Nanobody contacts with a Chitinimonas DUF192 protein

The surface covered by this nanobody is a largely nonpolar patch on a DUF192 domain-containing protein from Chitinimonas. It consists of strands and neighboring loops bearing leucines, an alanine, a histidine and an arginine, with a helical methionine nearby. All structures here are computed, and changes in binding reflect a model's assessment of each interface rather than a measurement.

The target sequence is: MRCHSAWSGAQRRIERVWLAETATERMQGLLGRPPLGENEAMLLKPCRLVHTLGMAYPLDLVFLDRHGRVRKLVQALRPARLAGCLAAQSTLELAAGRIAALGLVLGDVIELRPA

The starting nanobody sequence is: QVQLVESGGGLVQAGGSLRLSCAASGRTFSIIVIGWFRQAPGKEREIVGAILWIGGTTYYADSVRGRVTISRDYAQNTVYLQMNSLKPEDTAVYYCAAITEIKSDWVGDPDNYDYWGQGTQVTVSS

Residues are numbered sequentially along each chain, not by an antibody scheme. All three of the binder's recognition loops take part. In CDR1, Ile32 meets target Leu49 and Val33 meets target Leu82. CDR2 covers target His51, Leu53 and Ala80. CDR3 reaches Leu49 and runs alongside the target from Leu77 to Leu82, where it makes backbone hydrogen bonds. Each design is made from the best design so far and compared with it.

The first design has leucine in place of Ile32 and threonine in place of Val33, both in CDR1. Its predicted binding is impaired. Leu32 still rests against target Leu49, but Thr33 only grazes target Leu82. Threonine resembles valine in shape but trades a methyl group for a hydroxyl, which may suit a leucine neighbor poorly. Either edit could be responsible, and neither is kept.

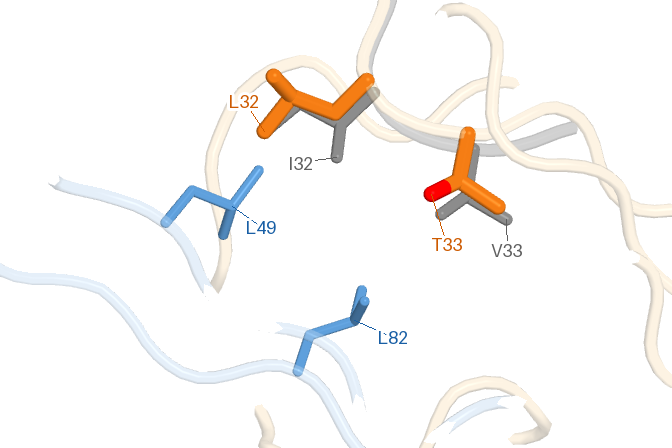
Leucine in place of Ile32 and threonine in place of Val33, beside target Leu49 and Leu82, with old side chains in gray, new ones in orange and target residues in blue. Here and below, any dashes link polar atoms that lie close in one sampled model; some don't hold up in repeat predictions, and the text doesn't count them.

A design with only tyrosine in place of Ile32 is compared with the starting nanobody, and its computed binding is judged worse. Tyrosine contacts target Leu49 just as isoleucine does, so the contacts do not explain the loss. The site may prefer the compact, branched shape of isoleucine, which stays.

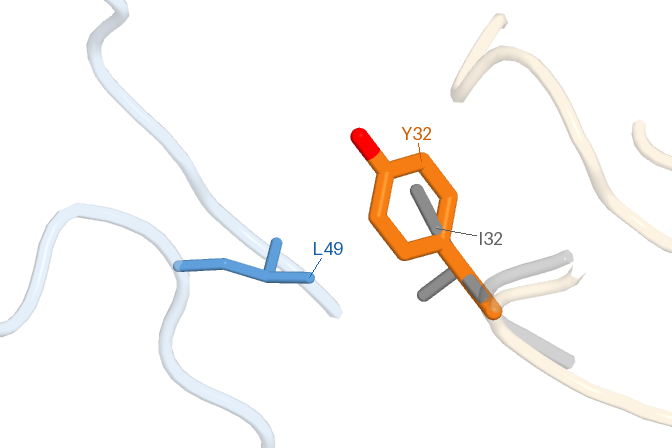
Tyrosine in place of Ile32, beside target Leu49.

Leucine in place of Ile102, in CDR3, is predicted to be affinity-neutral. Isoleucine spans target Leu49 and Leu82, whereas leucine holds Leu82 and exchanges Leu49 for Ala83. One nonpolar contact appears to stand in for another, and the edit is not adopted.

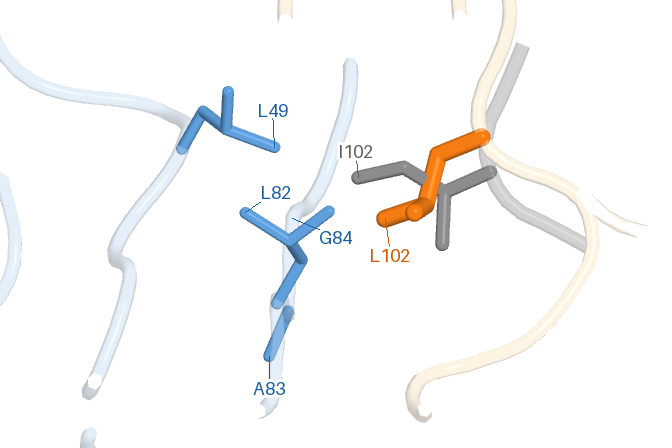
Leucine in place of Ile102, with target Leu49, Leu82, Ala83 and Gly84.

With valine in place of Leu52 in CDR2 and glutamate in place of Asp105 in CDR3, predicted binding is improved. Val52 keeps the contact with target His51 and adds Leu53. Glu105 still lies against target Leu77 and Arg81 and keeps the backbone hydrogen bond to Leu82, but it lacks the salt bridge that aspartate makes with Arg81. Elsewhere, binder Ile102 gains target Ala83 and binder Val107 gains target Leu53. The added contacts suggest a snugger nonpolar fit, though the credit cannot be assigned to either edit. Both are carried forward in what is now the best design so far.

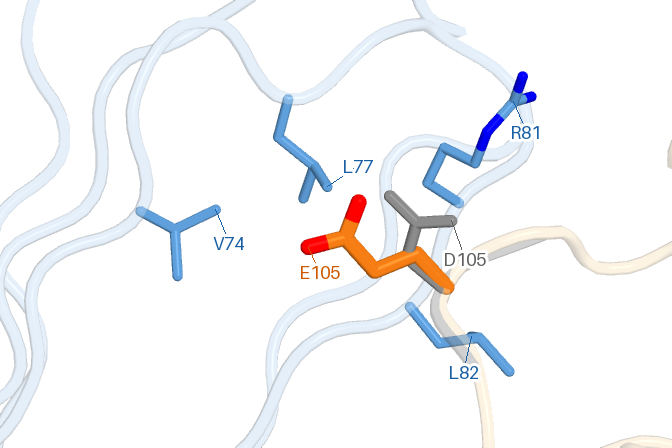
Glutamate in place of Asp105, with target Val74, Leu77, Arg81 and Leu82.

The design with valine in place of Thr57, in CDR2, is judged equivalent in computed binding to the best design so far. Threonine touches target His51 and Leu53, and valine keeps both while also reaching Leu31. Neither the extra nonpolar contact nor the loss of the hydroxyl seems to matter much, and the edit is set aside.

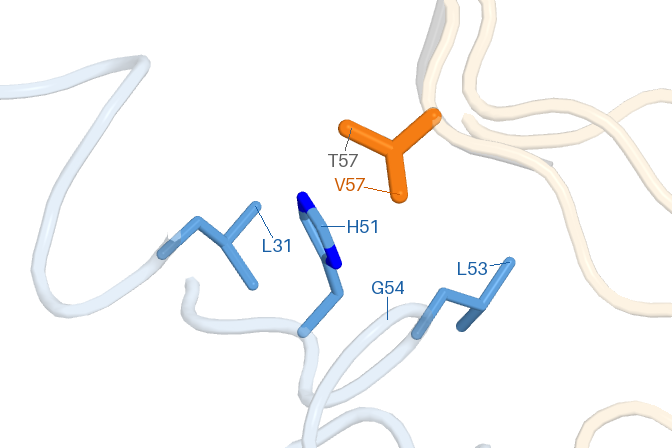
Valine in place of Thr57, with target Leu31, His51, Leu53 and Gly54.

Phenylalanine in place of Tyr59 in CDR2, together with lysine in place of Glu105 in CDR3, is predicted to reduce affinity. Phe59 retains target Leu53 and Ala80. Lys105 retains target Leu77, Arg81 and the backbone bond to Leu82. A positive charge beside Arg81 is a plausible cause, but the missing tyrosine hydroxyl could also contribute. Both edits are dropped.

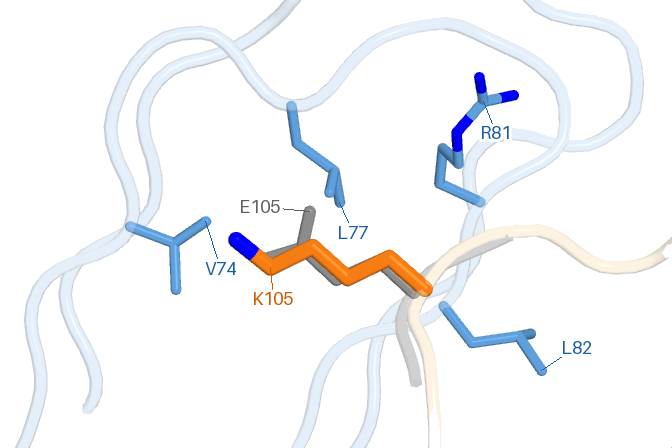
Lysine in place of Glu105, with target Val74, Leu77, Arg81 and Leu82.

With asparagine in place of Gly55, in CDR2, modelled binding is impaired. Glycine only skims target Met27, whereas asparagine presses against this helix residue and forms a hydrogen bond to its backbone. Binder Ile54 also gains contact with Met27. These additions bring no benefit, perhaps because the loop needs a backbone conformation that glycine adopts more easily than other residues. Glycine stays.

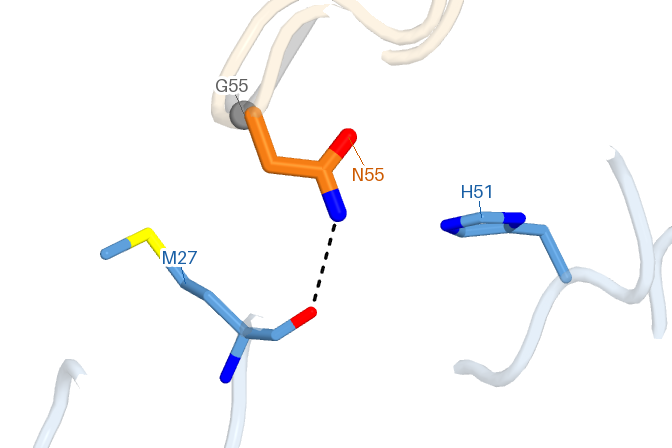
Asparagine in place of Gly55, with target Met27 and His51.

Another design has phenylalanine in place of Ala50 in CDR2 and glycine in place of Ser104 in CDR3. Its computed binding is judged far worse. The original residues make only marginal contact, Ala50 with target Leu53 and Ser104 with target Leu82, yet the variant cannot be placed reliably on the target. A large ring may not fit where alanine sits, or glycine may loosen CDR3. Neither edit is kept.

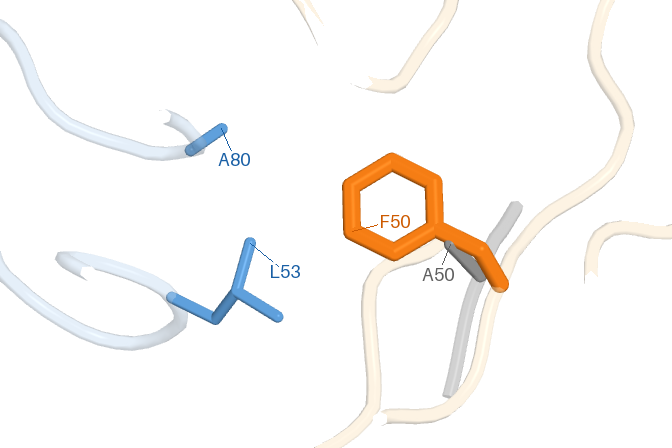
Phenylalanine in place of Ala50, with target Leu53 and Ala80.

Proline in place of Ile99 and aspartate in place of Ser104, both in CDR3, are together predicted to reduce affinity sharply. Both original residues lie at the fringe of target Leu82. The variant has no dependable bound structure from which to read new contacts. Proline may distort the loop, and aspartate may bring a charge too near a nonpolar surface. The pair is discarded.

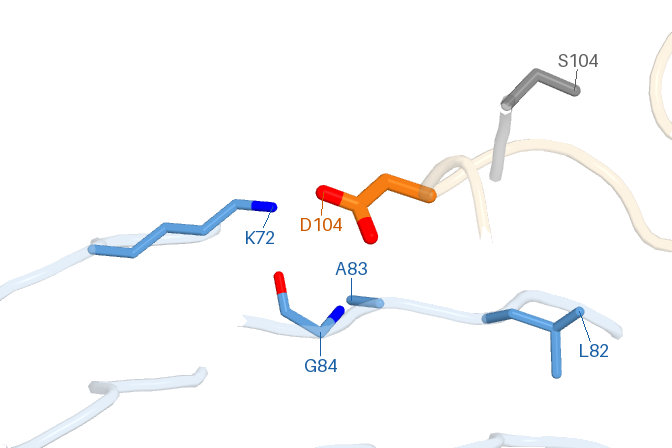
Aspartate in place of Ser104, with the variant laid onto the earlier design's pose beside target Lys72, Leu82, Ala83 and Gly84.

With aspartate in place of Trp106, in CDR3, predicted binding is severely impaired. Tryptophan lies against target Arg81, and aspartate keeps that contact while adding a salt bridge. A broad aromatic ring can cover an arginine side chain and interact favorably with its charge, and it may also support the binder's own loop. A small carboxylate apparently cannot replace these functions, even with a complementary charge. Trp106 remains.

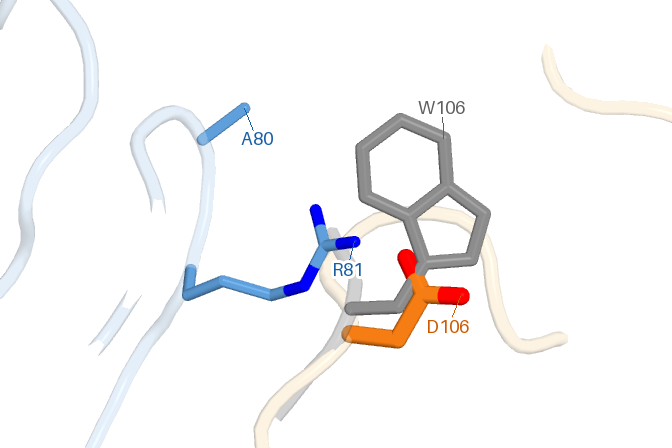
Aspartate in place of Trp106, with target Ala80 and Arg81.

A design with phenylalanine in place of Ser104 and leucine in place of Val107, both in CDR3, is judged far worse in computed binding. Phe104, like serine, makes little contact with target Leu82. Leu107 keeps valine's contacts with target Leu53 and Ala80, including the backbone hydrogen bond to Ala80. Binder Ile102 loses target Ala83, a small change for so large an effect. Added bulk at either position may strain the loop, and both edits are dropped.

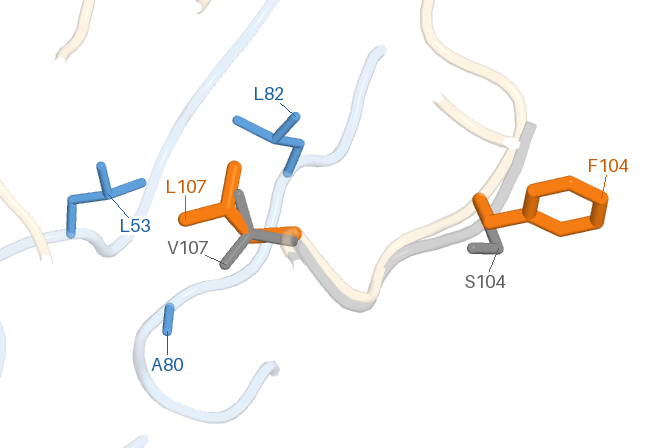
Phenylalanine in place of Ser104 and leucine in place of Val107, with target Leu53, Ala80 and Leu82.

Threonine in place of Ile54, in CDR2, is expected to leave affinity about the same. Isoleucine only brushes target Met27, and threonine makes fuller contact with it. This position seems to accept a smaller, more polar residue without profiting from the closer approach. The edit is not carried forward.

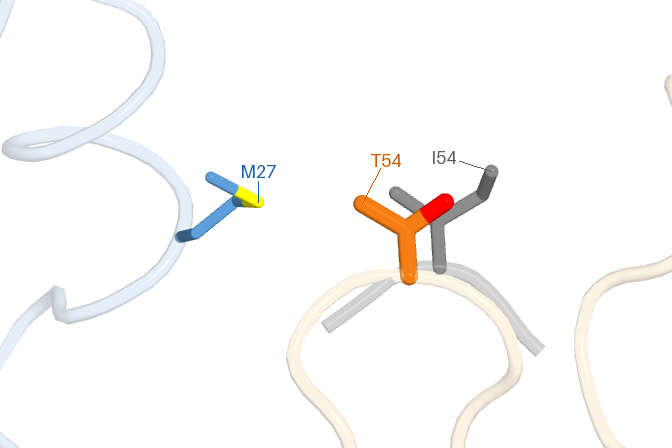
Threonine in place of Ile54, beside target Met27.

With tyrosine in place of Ile102, in CDR3, predicted binding is essentially unchanged. The ring keeps target Leu49, Leu82 and Ala83 and extends to Gly84. Binder Ile54, Thr57 and Ile99 also gain contact with target Met27, Leu31 and Leu82, respectively. Considered with the leucine variant, this suggests a position with room for several shapes, where wider coverage brings no clear reward. Isoleucine stays.

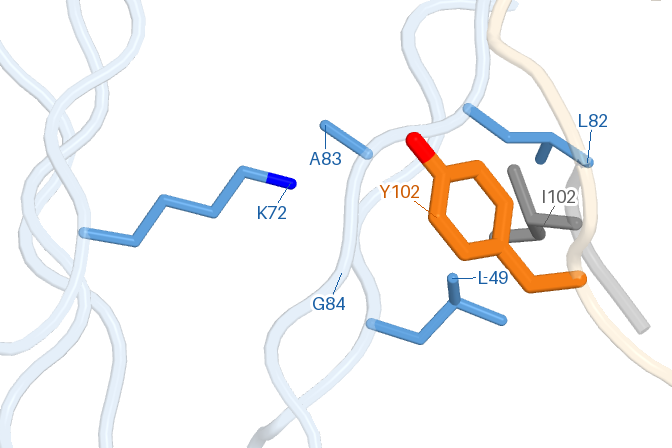
Tyrosine in place of Ile102, with target Leu49, Lys72, Leu82, Ala83 and Gly84.

The design with tryptophan in place of Ile99, in CDR3, is judged far worse in computed binding than the best design so far. Tryptophan makes firm contact with target Leu82, which isoleucine only grazes, but the contacts around it shift. Binder Ile102 leaves target Leu82 and Ala83 for Gly84 and Leu86, binder Ser104 forms a hydrogen bond with target Lys72, and binder Glu105 loses target Leu77. The large ring seems to win its contact by displacing the rest of CDR3, and it is not kept.

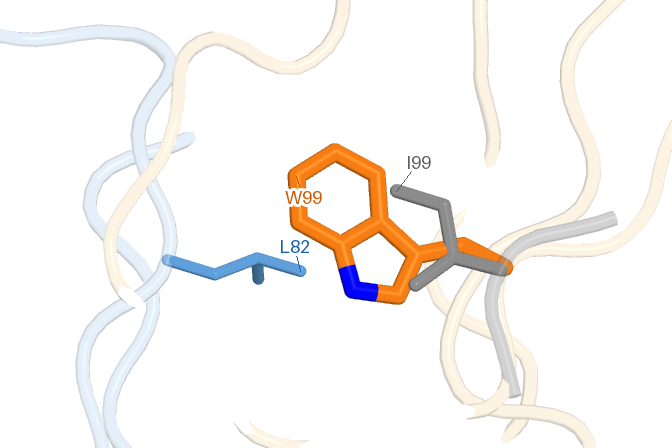
Tryptophan in place of Ile99, beside target Leu82.

Alanine in place of Gly55, in CDR2, is predicted to reduce affinity. Alanine makes only faint contact with target Met27 and His51, little more than glycine does. Since both a methyl group and the larger, polar asparagine are unfavorable, the position probably needs glycine's backbone freedom or its lack of a side chain. Glycine is retained.

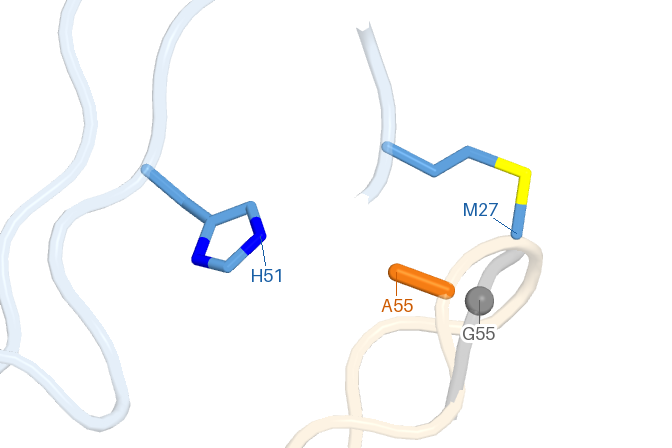
Alanine in place of Gly55, with target Met27 and His51.

With methionine in place of Tyr59 in CDR2 and tryptophan in place of Ile102 in CDR3, modelled binding is impaired. Met59 keeps target Leu53 and Ala80. Trp102 keeps target Leu82 and Ala83, gives up Leu49, and gains Gly84 and a hydrogen bond to the Leu82 backbone. Binder Val107 adds target Arg81 and Leu82. Flexible methionine may replace a rigid ring poorly, or tryptophan may exceed the room at position 102. The two effects cannot be separated, and both edits are dropped.

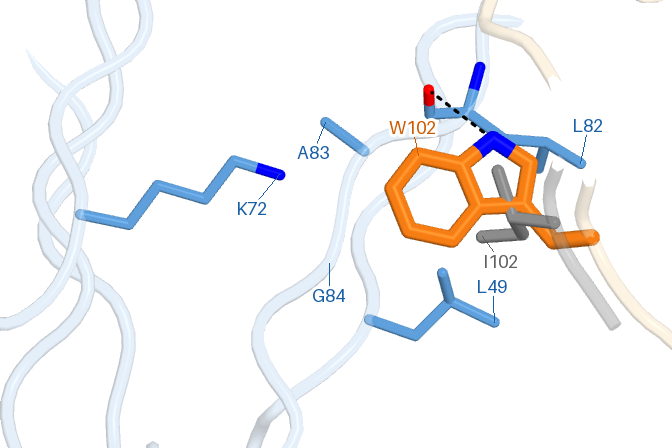
Tryptophan in place of Ile102, with target Leu49, Lys72, Leu82, Ala83 and Gly84.

The design with serine in place of Thr57, in CDR2, is judged better in computed binding. Serine keeps target Leu53 but loses His51, while binder Ile54 settles against target Met27. That Met27 contact also appears in designs that do not improve, so it is an insufficient explanation. Threonine and valine both branch close to the backbone and fare alike, which suggests that removing the branch lets CDR2 sit more comfortably. Ser57 joins Val52 and Glu105 in the new best design so far.

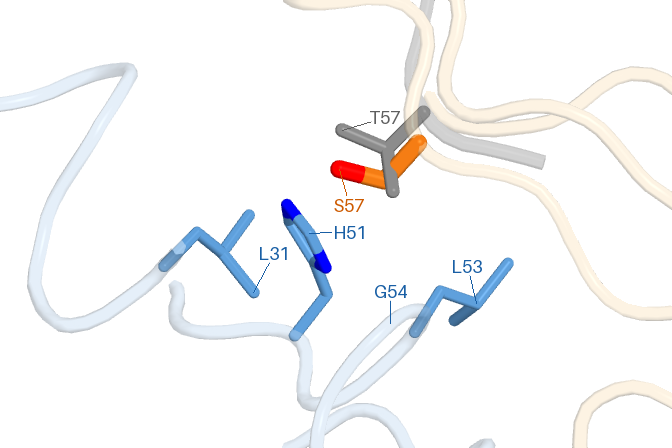
Serine in place of Thr57, with target Leu31, His51, Leu53 and Gly54.

Asparagine in place of Val107, in CDR3, is predicted to reduce affinity greatly. Valine lies against target Leu53 and Ala80 and makes a backbone hydrogen bond with Ala80, whereas the variant yields no trustworthy bound arrangement. A polar amide would be costly to bury between these nonpolar residues and may unsettle the backbone pairing. Val107 stays.

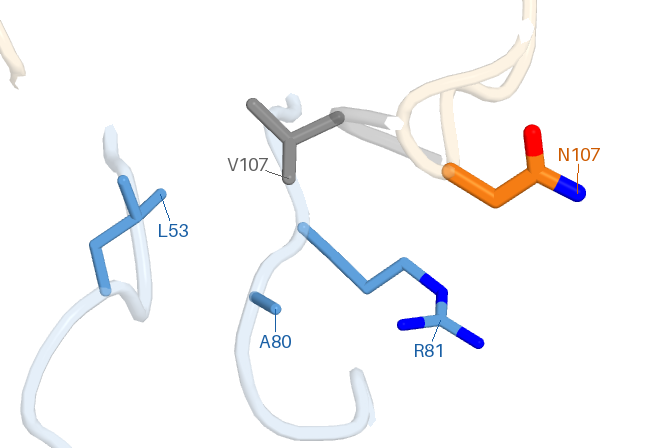
Asparagine in place of Val107, with the variant laid onto the earlier design's pose beside target Leu53, Ala80 and Arg81.

The best design overall has valine in place of Leu52, serine in place of Thr57 and glutamate in place of Asp105. It is predicted to bind far better than the starting nanobody, although its modelled interface carries only moderate confidence.

Its sequence is: QVQLVESGGGLVQAGGSLRLSCAASGRTFSIIVIGWFRQAPGKEREIVGAIVWIGGSTYYADSVRGRVTISRDYAQNTVYLQMNSLKPEDTAVYYCAAITEIKSEWVGDPDNYDYWGQGTQVTVSS

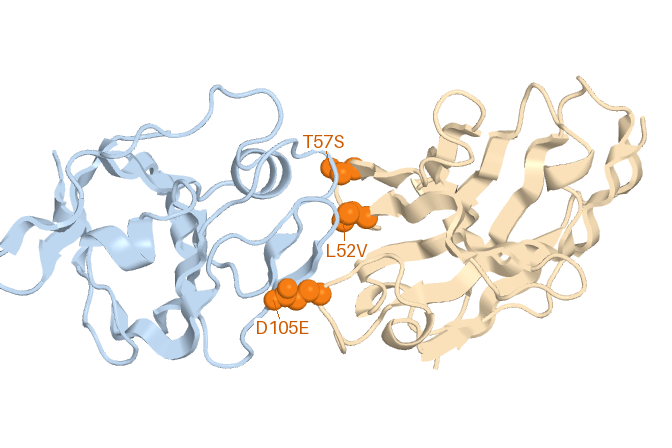
The whole final complex, with the target in pale blue, the binder in pale orange and the side chains that differ from the start as orange spheres.

Against this target, the predictions favor a binder whose CDR3 forms backbone hydrogen bonds from positions 105 and 107 to target Leu82 and Ala80. They favor tryptophan at 106 against target Arg81, and a compact nonpolar valine at 107 against target Leu53 and Ala80. Glutamate at 105 is favored in combination with valine at 52, even without a salt bridge. The rest of CDR2 does best with glycine at 55, small unbranched serine at 57 and tyrosine at 59, although Tyr59 is never changed alone. Target Leu49 and Leu82 are well served by the branched nonpolar side chains of binder Ile32, Val33 and Ile102. Position 102 also accepts leucine or tyrosine, and position 54 accepts threonine.

The predictions weigh against tyrosine at binder position 32, a side chain at 55, tryptophan at 99, aspartate at 106 and asparagine at 107. Lysine at 105, phenylalanine at 50 and replacements of Ser104 are suspect, but the evidence comes only from paired edits. Additional contacts, hydrogen bonds and salt bridges are no assurance of better predicted binding here. What the predictions favor is a close nonpolar fit that leaves the shapes of the binder's loops intact.